# Redesigning a nanobody loop by loop against a HicB-like antitoxin

The target is the HicB-like antitoxin domain of a toxin-antitoxin protein from Cyanophyceae, possibly one domain of a longer chain. HicB antitoxins typically neutralize a partner toxin, HicA, that cuts RNA.

Target sequence: MNCQYSILIQWSNEDQKYIVSLPEFGPYAHTHGNSYEEALKNGQEVLELLIEDYQARNKPLPKPSNLKVTVEV

The binder is a nanobody, a single antibody domain that reaches its target mainly through loops called CDRs. Its residues are numbered sequentially along the chain, not by an antibody scheme.

Starting binder sequence: EVQLVESGGGLVQPGGSLRLSCAASGVTSSINLMGWFRQAPGKGREFVATHRRIGSVGRTNYADSVKGRFTISRDNAGNSVYLQMNSLRAEDTAVYYCLFEELLYPPGGGSYDYWGQGTQVTVSS

Backbone model:
């Protein structure tokens, strides 16, 4: 079951890697990969483990974020 | 800085067993991956097995070529990883490297991968 959490993949020139962020789980929930496919696979694995860790500790899961669009007038 | 100390390699006959150990020091994150890669002469470095840790939970992954014969495990503290290698074959002959991988906080400015110096495993009749 997917919980509709965000996975953000960004290239880092400094690290020469794709950095994966899981923003609903805080600023330290990261992984990486050497391609978009590897980064996504790693991000999905980390996400699944974060959910498992929260459940094992009876910690409430964070709410999934909604898409936000900022319009400047 | 993470430092890795590997041990357990050696010479063994086909069908035999070896157990590799890798101890990490300087670990500061509960989100990391440890594992084993190997490199045979004239070949590239090949994935063998990994254990990804998040807090008290984890997940193992194995290369198809070693499933059912090799078992990765971690100690309770999560700073050491082990590879139990059973039913060894000649094609398992390689230098085995310990990997420790974590995302540096904050991202940028460094390598996320730490490698051991390698330990030789030789399977010969």
């Amino acid at each position: 079951m997917n919980c509709q959490y965000s996975i953000l993949i960004q290239w880092s020139n400094e690290d020469q890697k794709y950095i994966v962020s899981l923003p609903e789980f805080g600023p330290y929930a990261h992984t990486h990969g050497n391609s978009y496919e590897e980064a996504l696979k790693n991000g999905q694995e980390v996400l699944e483990l974060l959910i498992e860790d929260y459940q094992a500790r009876n910690k409430p899961l964070p709410k999934p974020s909604n898409l936000k669009v900022t319009v400047e007038v | 800085e993470v430092q890795l100390v590997e041990s357990g390699g050696g010479l063994v006959q086909p069908g035999g067993s070896l157990r590799l150990s890798c101890a990490a020091s300087g670990v500061t994150s509960s989100i990391n991956l440890m594992g084993w890669f190997r490199q045979a002469p004239g070949k590239g470095r090949e994935f063998v097995a990994t254990h990804r840790r998040i807090g008290s939970v984890g997940r193992t992954n194995y290369a198809d070529s070693v499933k059912g014969r090799f078992t990765i495990s971690r100690d309770n503290a999560g700073n050491s990883v082990y590879l139990q290698m059973n039913s060894l074959r000649a094609e398992d002959t390689a230098v085995y490297y310990c990997l420790f991988e974590e995302l540096l906080y904050p991202p940028g400015g460094g390598s996320y991968d730490y490698w051991g110096q390698g330990t030789q495993v030789t399977v010969s009749s």

Everything here, structures and rankings alike, is computed: a model's interface score stands in for binding, and nothing has been measured in a laboratory.

The site has two halves. One is a target helix whose exposed face mixes acids (E45, E48, E52, D53) with nonpolar residues (V46, L49, L50). The binder's CDR2 covers it: R52 and R59 form salt bridges with E45 and E48, while I54 and V57 lie against the nonpolar residues. The other half is made of strands and loops, including D15, K17, I19, Y28, H30 and H32. CDR3 covers that, with the backbones of G108 and G110 hydrogen-bonding to D15 and D113 forming a salt bridge with K17.

Each design below changes the template, meaning the best-ranked design so far. Substitutions carry forward only when the design ranks better.

## S56I/G109N

What happens when CDR2 gains a larger nonpolar side chain and CDR3 trades a glycine for asparagine? In the starting binder, S56 makes only slight contact with the target's D53, and G109 only grazes E14 and D15.

The design ranks better and becomes the template. I56 now lies against the target's A56 and R57, and its backbone hydrogen-bonds to D53. N109 still has only light contact with D15. The likely reason is the added nonpolar surface at position 56, though the two substitutions are not tested apart.

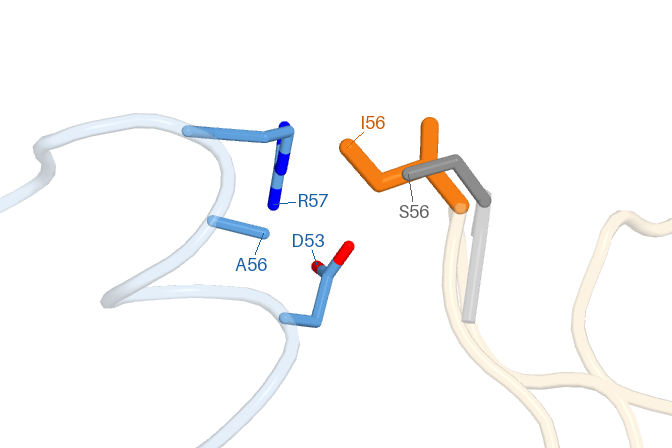
Close-up of S56I, with the old side chain in gray, the new one in orange and target residues D53, A56 and R57 in blue. In every panel, a dashed line is a polar contact in that particular model; the description keeps to bonds found in a majority of the models.

## G58N/E102D

Can CDR2 accept a side chain at position 58 while CDR3 shortens an acid? G58 sits lightly near the target's L49, and E102 has no lasting contact with the target.

Computed binding goes down sharply, and the template stays. The model does not settle on a placement for this variant, so its contacts cannot be read. One possibility is that asparagine, bulkier and more polar than glycine, suits the surroundings of L49 poorly.

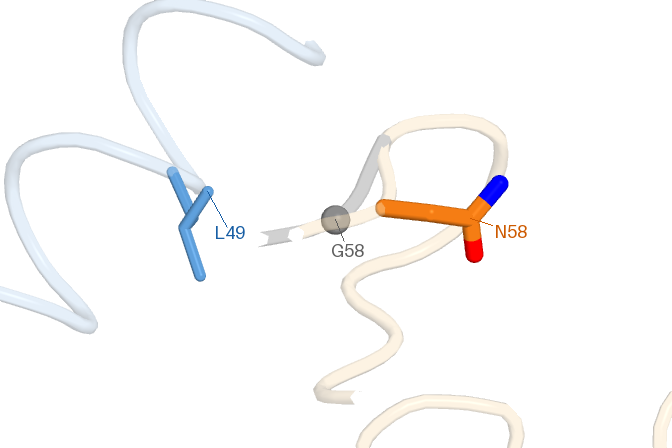
Close-up of G58N beside target residue L49.

## E102D/Y112L

What if the shorter acid at 102 is paired with a leucine late in CDR3? Neither E102 nor Y112 has a steady target contact in the template.

This design ranks worse, so neither substitution is kept. L112 does reach D15 and H32, but D102 still finds no partner. Nearby, Y105 gives up P27 and Y28 for a hydrogen bond to D15, L104 moves onto Y28, and P107 loses I19. The gains at 112 may not repay this reshuffling of CDR3, but the contacts alone do not settle it.

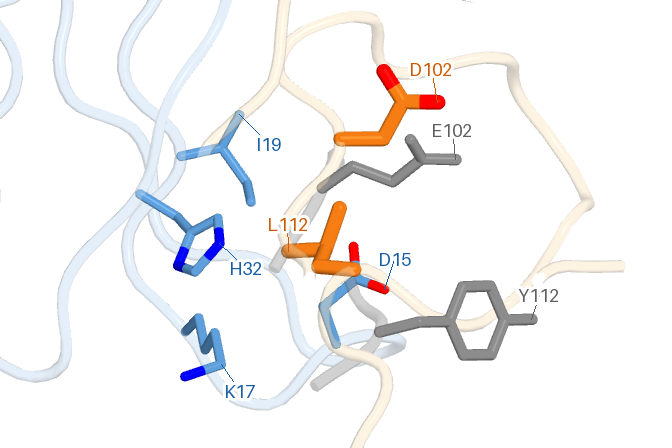
Close-up of Y112L and E102D, with target residues D15, K17, I19 and H32.

## G58N/Y105V

How much does CDR3 depend on the aromatic ring at 105? Here Y105V is joined by G58N. Y105 touches the target's P27, Y28 and H30, while G58 lies near L49.

The pair is predicted to impair binding severely, and the template is unchanged. There is no dependable pose to inspect. Valine lacks the ring and hydroxyl that tyrosine offers to Y28 and H30, which may hurt, but G58N is an equally plausible culprit.

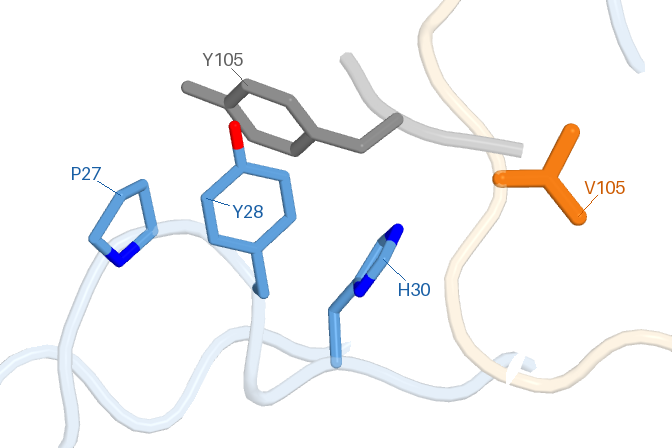
Close-up of Y105V, the variant laid onto the earlier design's pose, with target residues P27, Y28 and H30.

## R53Q/Y112L

Does leucine at 112 fare differently beside a change in CDR2? R53, which loses its positive charge here, has no steady contact with the target, and neither does Y112.

Yes: this design ranks better, and both substitutions enter the template. Q53 remains without a steady contact. L112 settles against D15 and H32, and neighboring D113 adds a hydrogen bond to H32. A compact nonpolar side chain at 112 probably helps, although R53Q may also contribute.

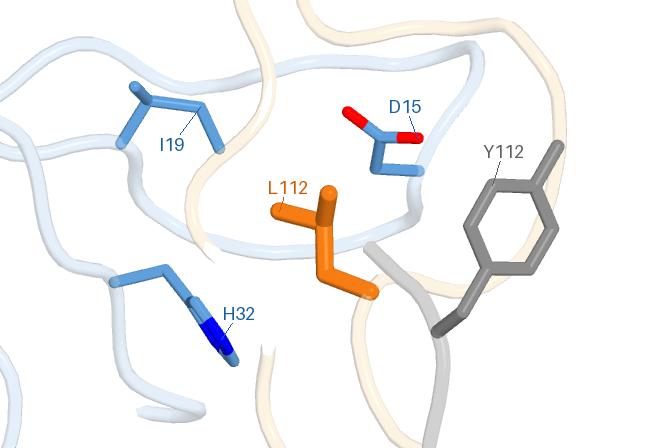
Close-up of Y112L, with target residues D15, I19 and H32.

## R52H/Y105N

Could a histidine stand in for the arginine facing the helix, with asparagine replacing the CDR3 tyrosine? R52 hydrogen-bonds to N42, forms a salt bridge with E45 and lies along V46 and L49. Y105 touches P27, Y28 and H30.

The prediction is a large loss, and the template stands. No trustworthy placement emerges. Histidine is shorter than arginine and mostly uncharged at neutral pH, so a weaker match to E45 is a reasonable suspicion, with the loss of the tyrosine ring as another.

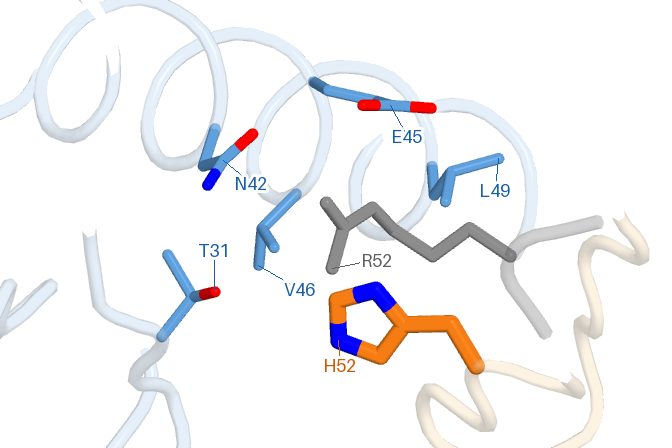
Close-up of R52H, with target residues T31, N42, E45, V46 and L49.

## I56N/D113S

What do a polar residue at 56 and an uncharged one at 113 do together? I56 covers the target's A56 and R57 and makes a backbone hydrogen bond to D53. D113 pairs with K17 through a salt bridge and hydrogen-bonds to H32.

The design ranks worse, and the template is retained. N56 has only light contact with D53 and R57, and S113 merely brushes K17 and H32. L103 and Y105 also lose contacts, with H30 and with P27 and Y28 respectively. Losing nonpolar cover at one end and a charge at the other fits the result.

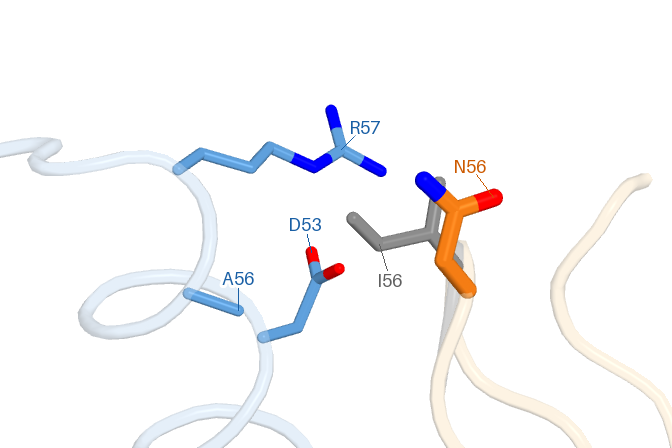
Close-up of I56N, with target residues D53, A56 and R57.

## I54A/V57F

Can bulk be moved from one CDR2 position to another? I54 touches V46, L49 and L50; V57 touches L49, E52 and D53. Alanine trims the first, and phenylalanine enlarges the second.

Computed binding falls steeply, leaving the template as it was. The model offers no reliable pose. Alanine leaves less nonpolar surface for the helix, and phenylalanine may be too large for its place, but the two effects cannot be separated.

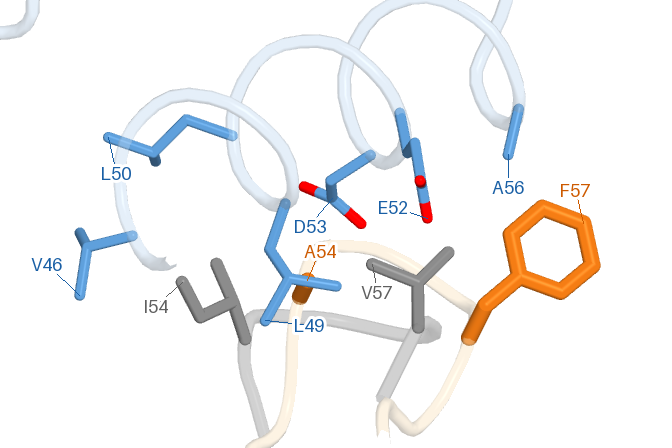
Close-up of V57F and I54A, the variant laid onto the earlier design's pose, with target residues V46, L49, L50, E52, D53 and A56.

## E101S/E102D

What if both neighboring acids in CDR3 change, one to serine and one to the shorter aspartate? E101 contacts H32, including through a hydrogen bond, while E102 still has no lasting target contact.

This pair is predicted to improve binding, and it joins the template. S101 keeps a hydrogen bond to H32, and D102 now hydrogen-bonds to T31 and H32. D113 also gains contact with H32. There is a price: R52 loses its hydrogen bond to N42, L103 its contact with H30, and Y105 its contact with P27. The new polar contacts at 102 probably outweigh these losses.

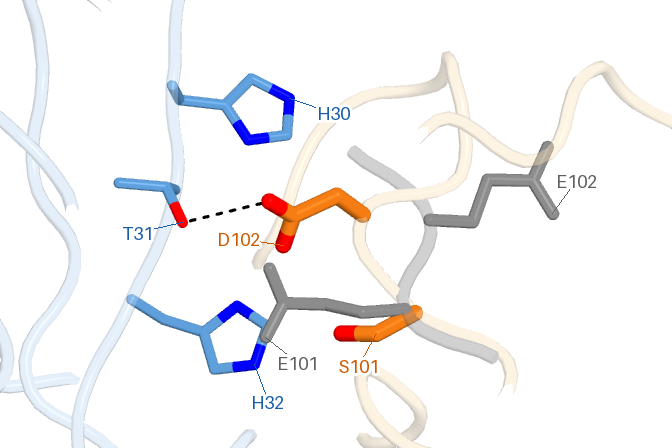
Close-up of E102D and E101S, with target residues H30, T31 and H32.

## G58N/L103S

Is the leucine at 103 dispensable? It has only slight contact with H30, and serine replaces it here while G58N returns near L49.

The design ranks far worse, and nothing carries forward. Without a confident placement, no contacts can be compared. Serine is smaller and more polar than leucine, but since L103 touches so little, the contacts offer no clear case against L103S itself.

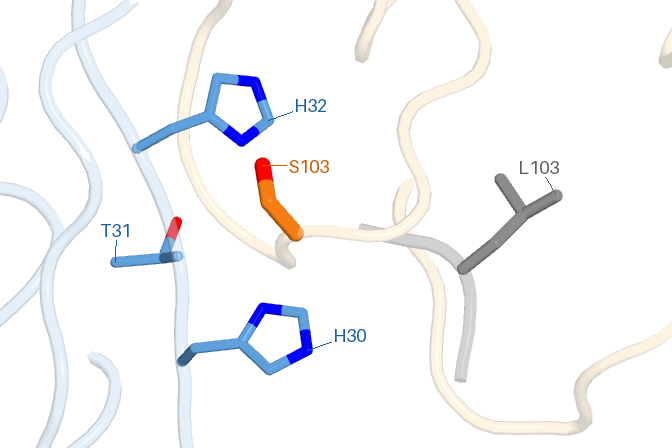
Close-up of L103S, the variant laid onto the earlier design's pose, with target residues H30, T31 and H32.

## I56P/L112Y

Will proline serve at 56 if tyrosine returns to 112? I56 covers the target's A56 and R57 and has its backbone hydrogen bond to D53. L112 lies against D15, K17 and H32.

Binding is predicted to suffer badly, so the template keeps both residues. The pose is too uncertain to interpret. Proline lacks the backbone N–H that other residues have, which could disturb the contact with D53; tyrosine's larger, more polar side chain may also fit poorly at 112.

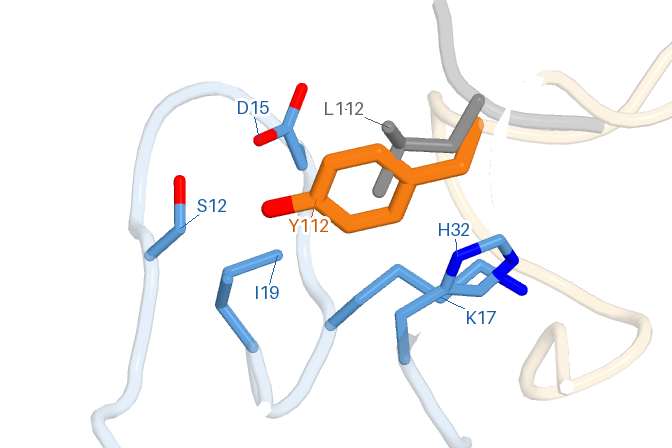
Close-up of L112Y, the variant laid onto the earlier design's pose, with target residues S12, D15, K17, I19 and H32.

## G110D/L112T

What does an acid do at 110, with a smaller, more polar residue at 112? The backbone of G110 hydrogen-bonds to D15, and L112 touches D15, K17 and H32.

The outcome is a large drop in rank, and the template holds. No pose can be trusted. Aspartate would bring negative charge, as well as bulk, toward the target's own D15, so repulsion is a likely contributor. Threonine also offers less nonpolar surface than leucine.

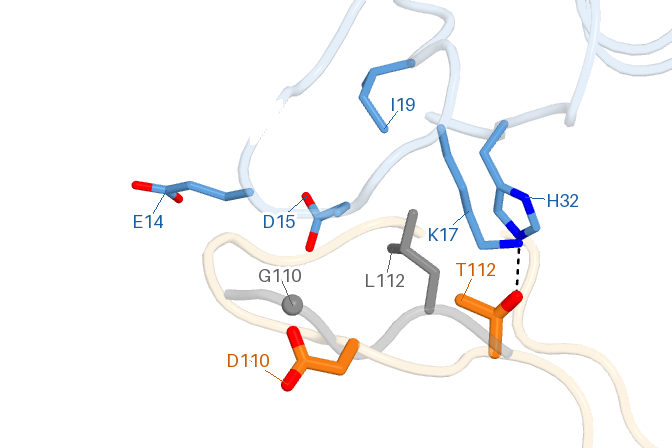
Close-up of L112T and G110D, with target residues E14, D15, K17, I19 and H32.

## I56E/L112T

How does a charged side chain at 56 fare, again with threonine at 112? The isoleucine it replaces touches the target's A56 and R57 and bonds through its backbone to D53; L112 reaches D15, K17 and H32.

Far worse, by the model's ranking, and the template remains. Again the model finds no firm arrangement. Both substitutions replace nonpolar side chains with more polar ones, and glutamate would sit near the acidic D53, which may cancel any attraction to R57.

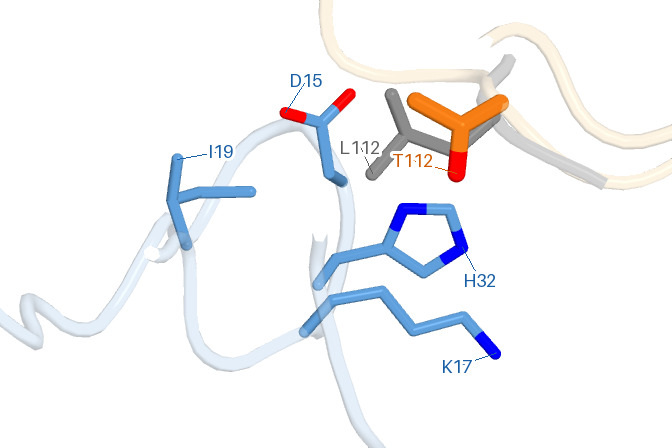
Close-up of L112T, the variant laid onto the earlier design's pose, with target residues D15, K17, I19 and H32.

## V57P/G110F

Can CDR2 take a proline at 57 while CDR3 takes a large aromatic at 110? V57 touches L49, E52 and D53, and the backbone of G110 hydrogen-bonds to D15.

The design falls far behind the template, which is kept. Its placement is unresolved. Phenylalanine adds a great deal of bulk where glycine has no side chain, so crowding near D15 is a fair guess; proline's part remains unknown.

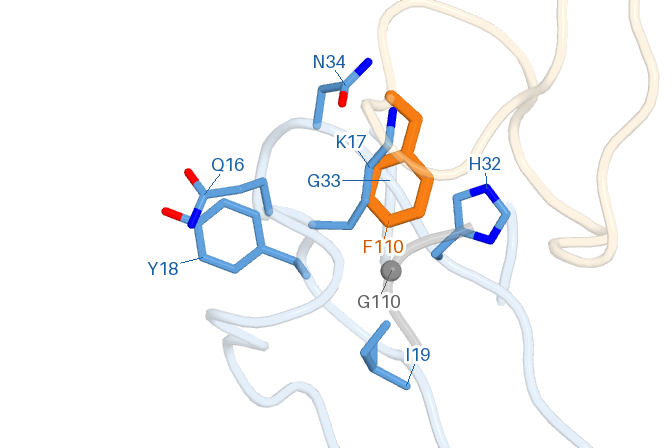
Close-up of G110F, the variant laid onto the earlier design's pose, with target residues Q16, K17, Y18, I19, H32, G33 and N34.

## G108Q/D113N

Does D113 need its charge, and G108 its lack of a side chain? The backbone of G108 hydrogen-bonds to D15. D113 forms a salt bridge with K17 and contacts H32, partly through a hydrogen bond.

Computed binding goes down by a wide margin, and the template stays in place. The contacts cannot be read with confidence. Asparagine is close to aspartate in size but has no negative charge, so it cannot keep the salt bridge with K17. Glutamine's added bulk may matter too.

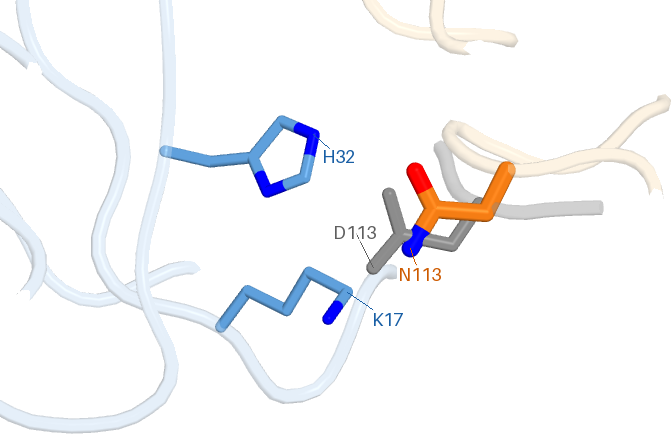
Close-up of D113N, with target residues K17 and H32.

## I56S/L112Y

What if positions 56 and 112 both go back to their starting residues while the rest of the template stays? That removes I56 from the target's A56 and R57, and L112 from D15, K17 and H32.

The pair ranks far worse, so the template keeps isoleucine and leucine. No settled pose appears. Losing nonpolar contact in both halves of the site is the likely reason, though it does not explain why the starting binder, with the same two residues, was placed with more confidence.

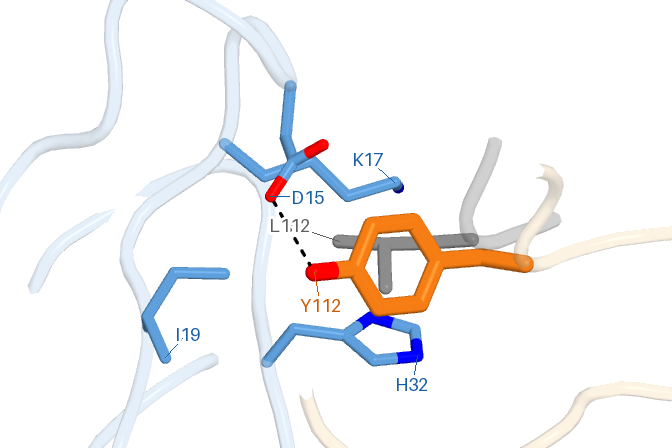
Close-up of L112Y, with target residues D15, K17, I19 and H32.

## G55F/D102N

Can the acid at 102 become its neutral counterpart while a CDR2 glycine becomes phenylalanine? D102 hydrogen-bonds to T31 and H32, and G55 only skims D53.

Binding is predicted to be strongly impaired, and the template is untouched. The model gives no usable pose. Asparagine removes the negative charge near H32, while phenylalanine puts a large ring where there was no side chain; either could be responsible.

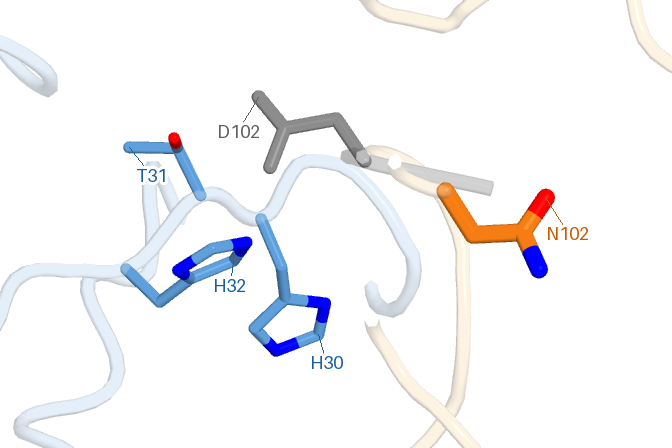
Close-up of D102N, with target residues H30, T31 and H32.

## L104F/P106I

Is there room for new nonpolar shapes at the tip of CDR3? L104 lightly meets Y28, and P106 lightly meets H30.

The design ranks far worse, and the template stands. This time there are contacts to examine. F104 only grazes A29 and H30, and I106 has no steady contact. Y105 gains D15, but D102 loses T31 and its hydrogen bond to H32. The larger ring at 104 may push the loop out of position, at the cost of those polar contacts.

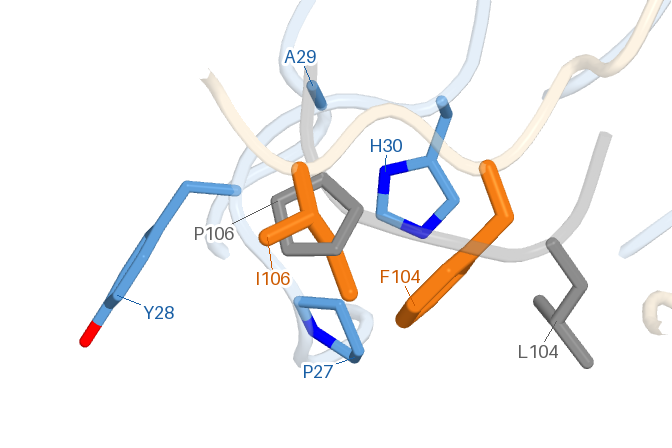
Close-up of L104F and P106I, with target residues P27, Y28, A29 and H30.

## The best design

The top-ranked design is the template formed by S56I/G109N, R53Q/Y112L and E101S/E102D together. It ranks far better than the starting binder, and the model is moderately confident in its interface.

Best binder sequence: EVQLVESGGGLVQPGGSLRLSCAASGVTSSINLMGWFRQAPGKGREFVATHRQIGIVGRTNYADSVKGRFTISRDNAGNSVYLQMNSLRAEDTAVYYCLFSDLLYPPGNGSLDYWGQGTQVTVSS

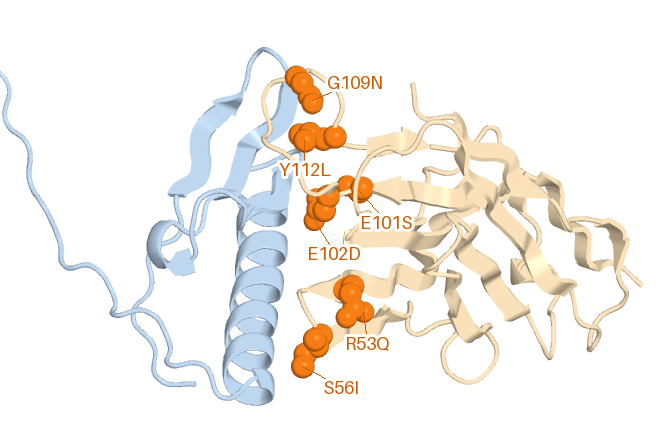
The whole final complex, with the target in pale blue, the binder in pale orange and side chains that differ from the start as orange spheres.

## What this target wants from a binder

Against the helix, the predictions favor positive charge alongside compact nonpolar side chains. R52 and R59 answer the acids E45, E48 and E52, while I54 and V57 cover V46, L49 and L50. At 56, isoleucine is favored over serine, asparagine, proline and glutamate, although each comparison includes a second substitution. G58N appears in three designs that rank far worse, always with a partner, so keeping glycine there is the cautious choice.

Against the strands and loops, the predictions favor acids that meet K17 and H32. D113 suits K17, and both neutral replacements rank lower in their pairs. D102 seems useful beside S101, but E102D gave no benefit in an earlier background that still had E101, so its value depends on context. Leucine at 112 is likewise mixed at first, then favored over tyrosine and threonine in later pairs.

Near D15, the backbones of G108, N109 and G110 supply hydrogen bonds. Side chains added at 108 or 110 coincide with large predicted losses, whereas asparagine at 109 is accepted. The advice the predictions support is to keep 108 and 110 small, avoid new acids facing D15, preserve the charges that meet E45 and K17, and be wary of large aromatics at 55, 57, 104 and 110. Because most substitutions were made in pairs, testing them singly would be the best way to firm up these lessons.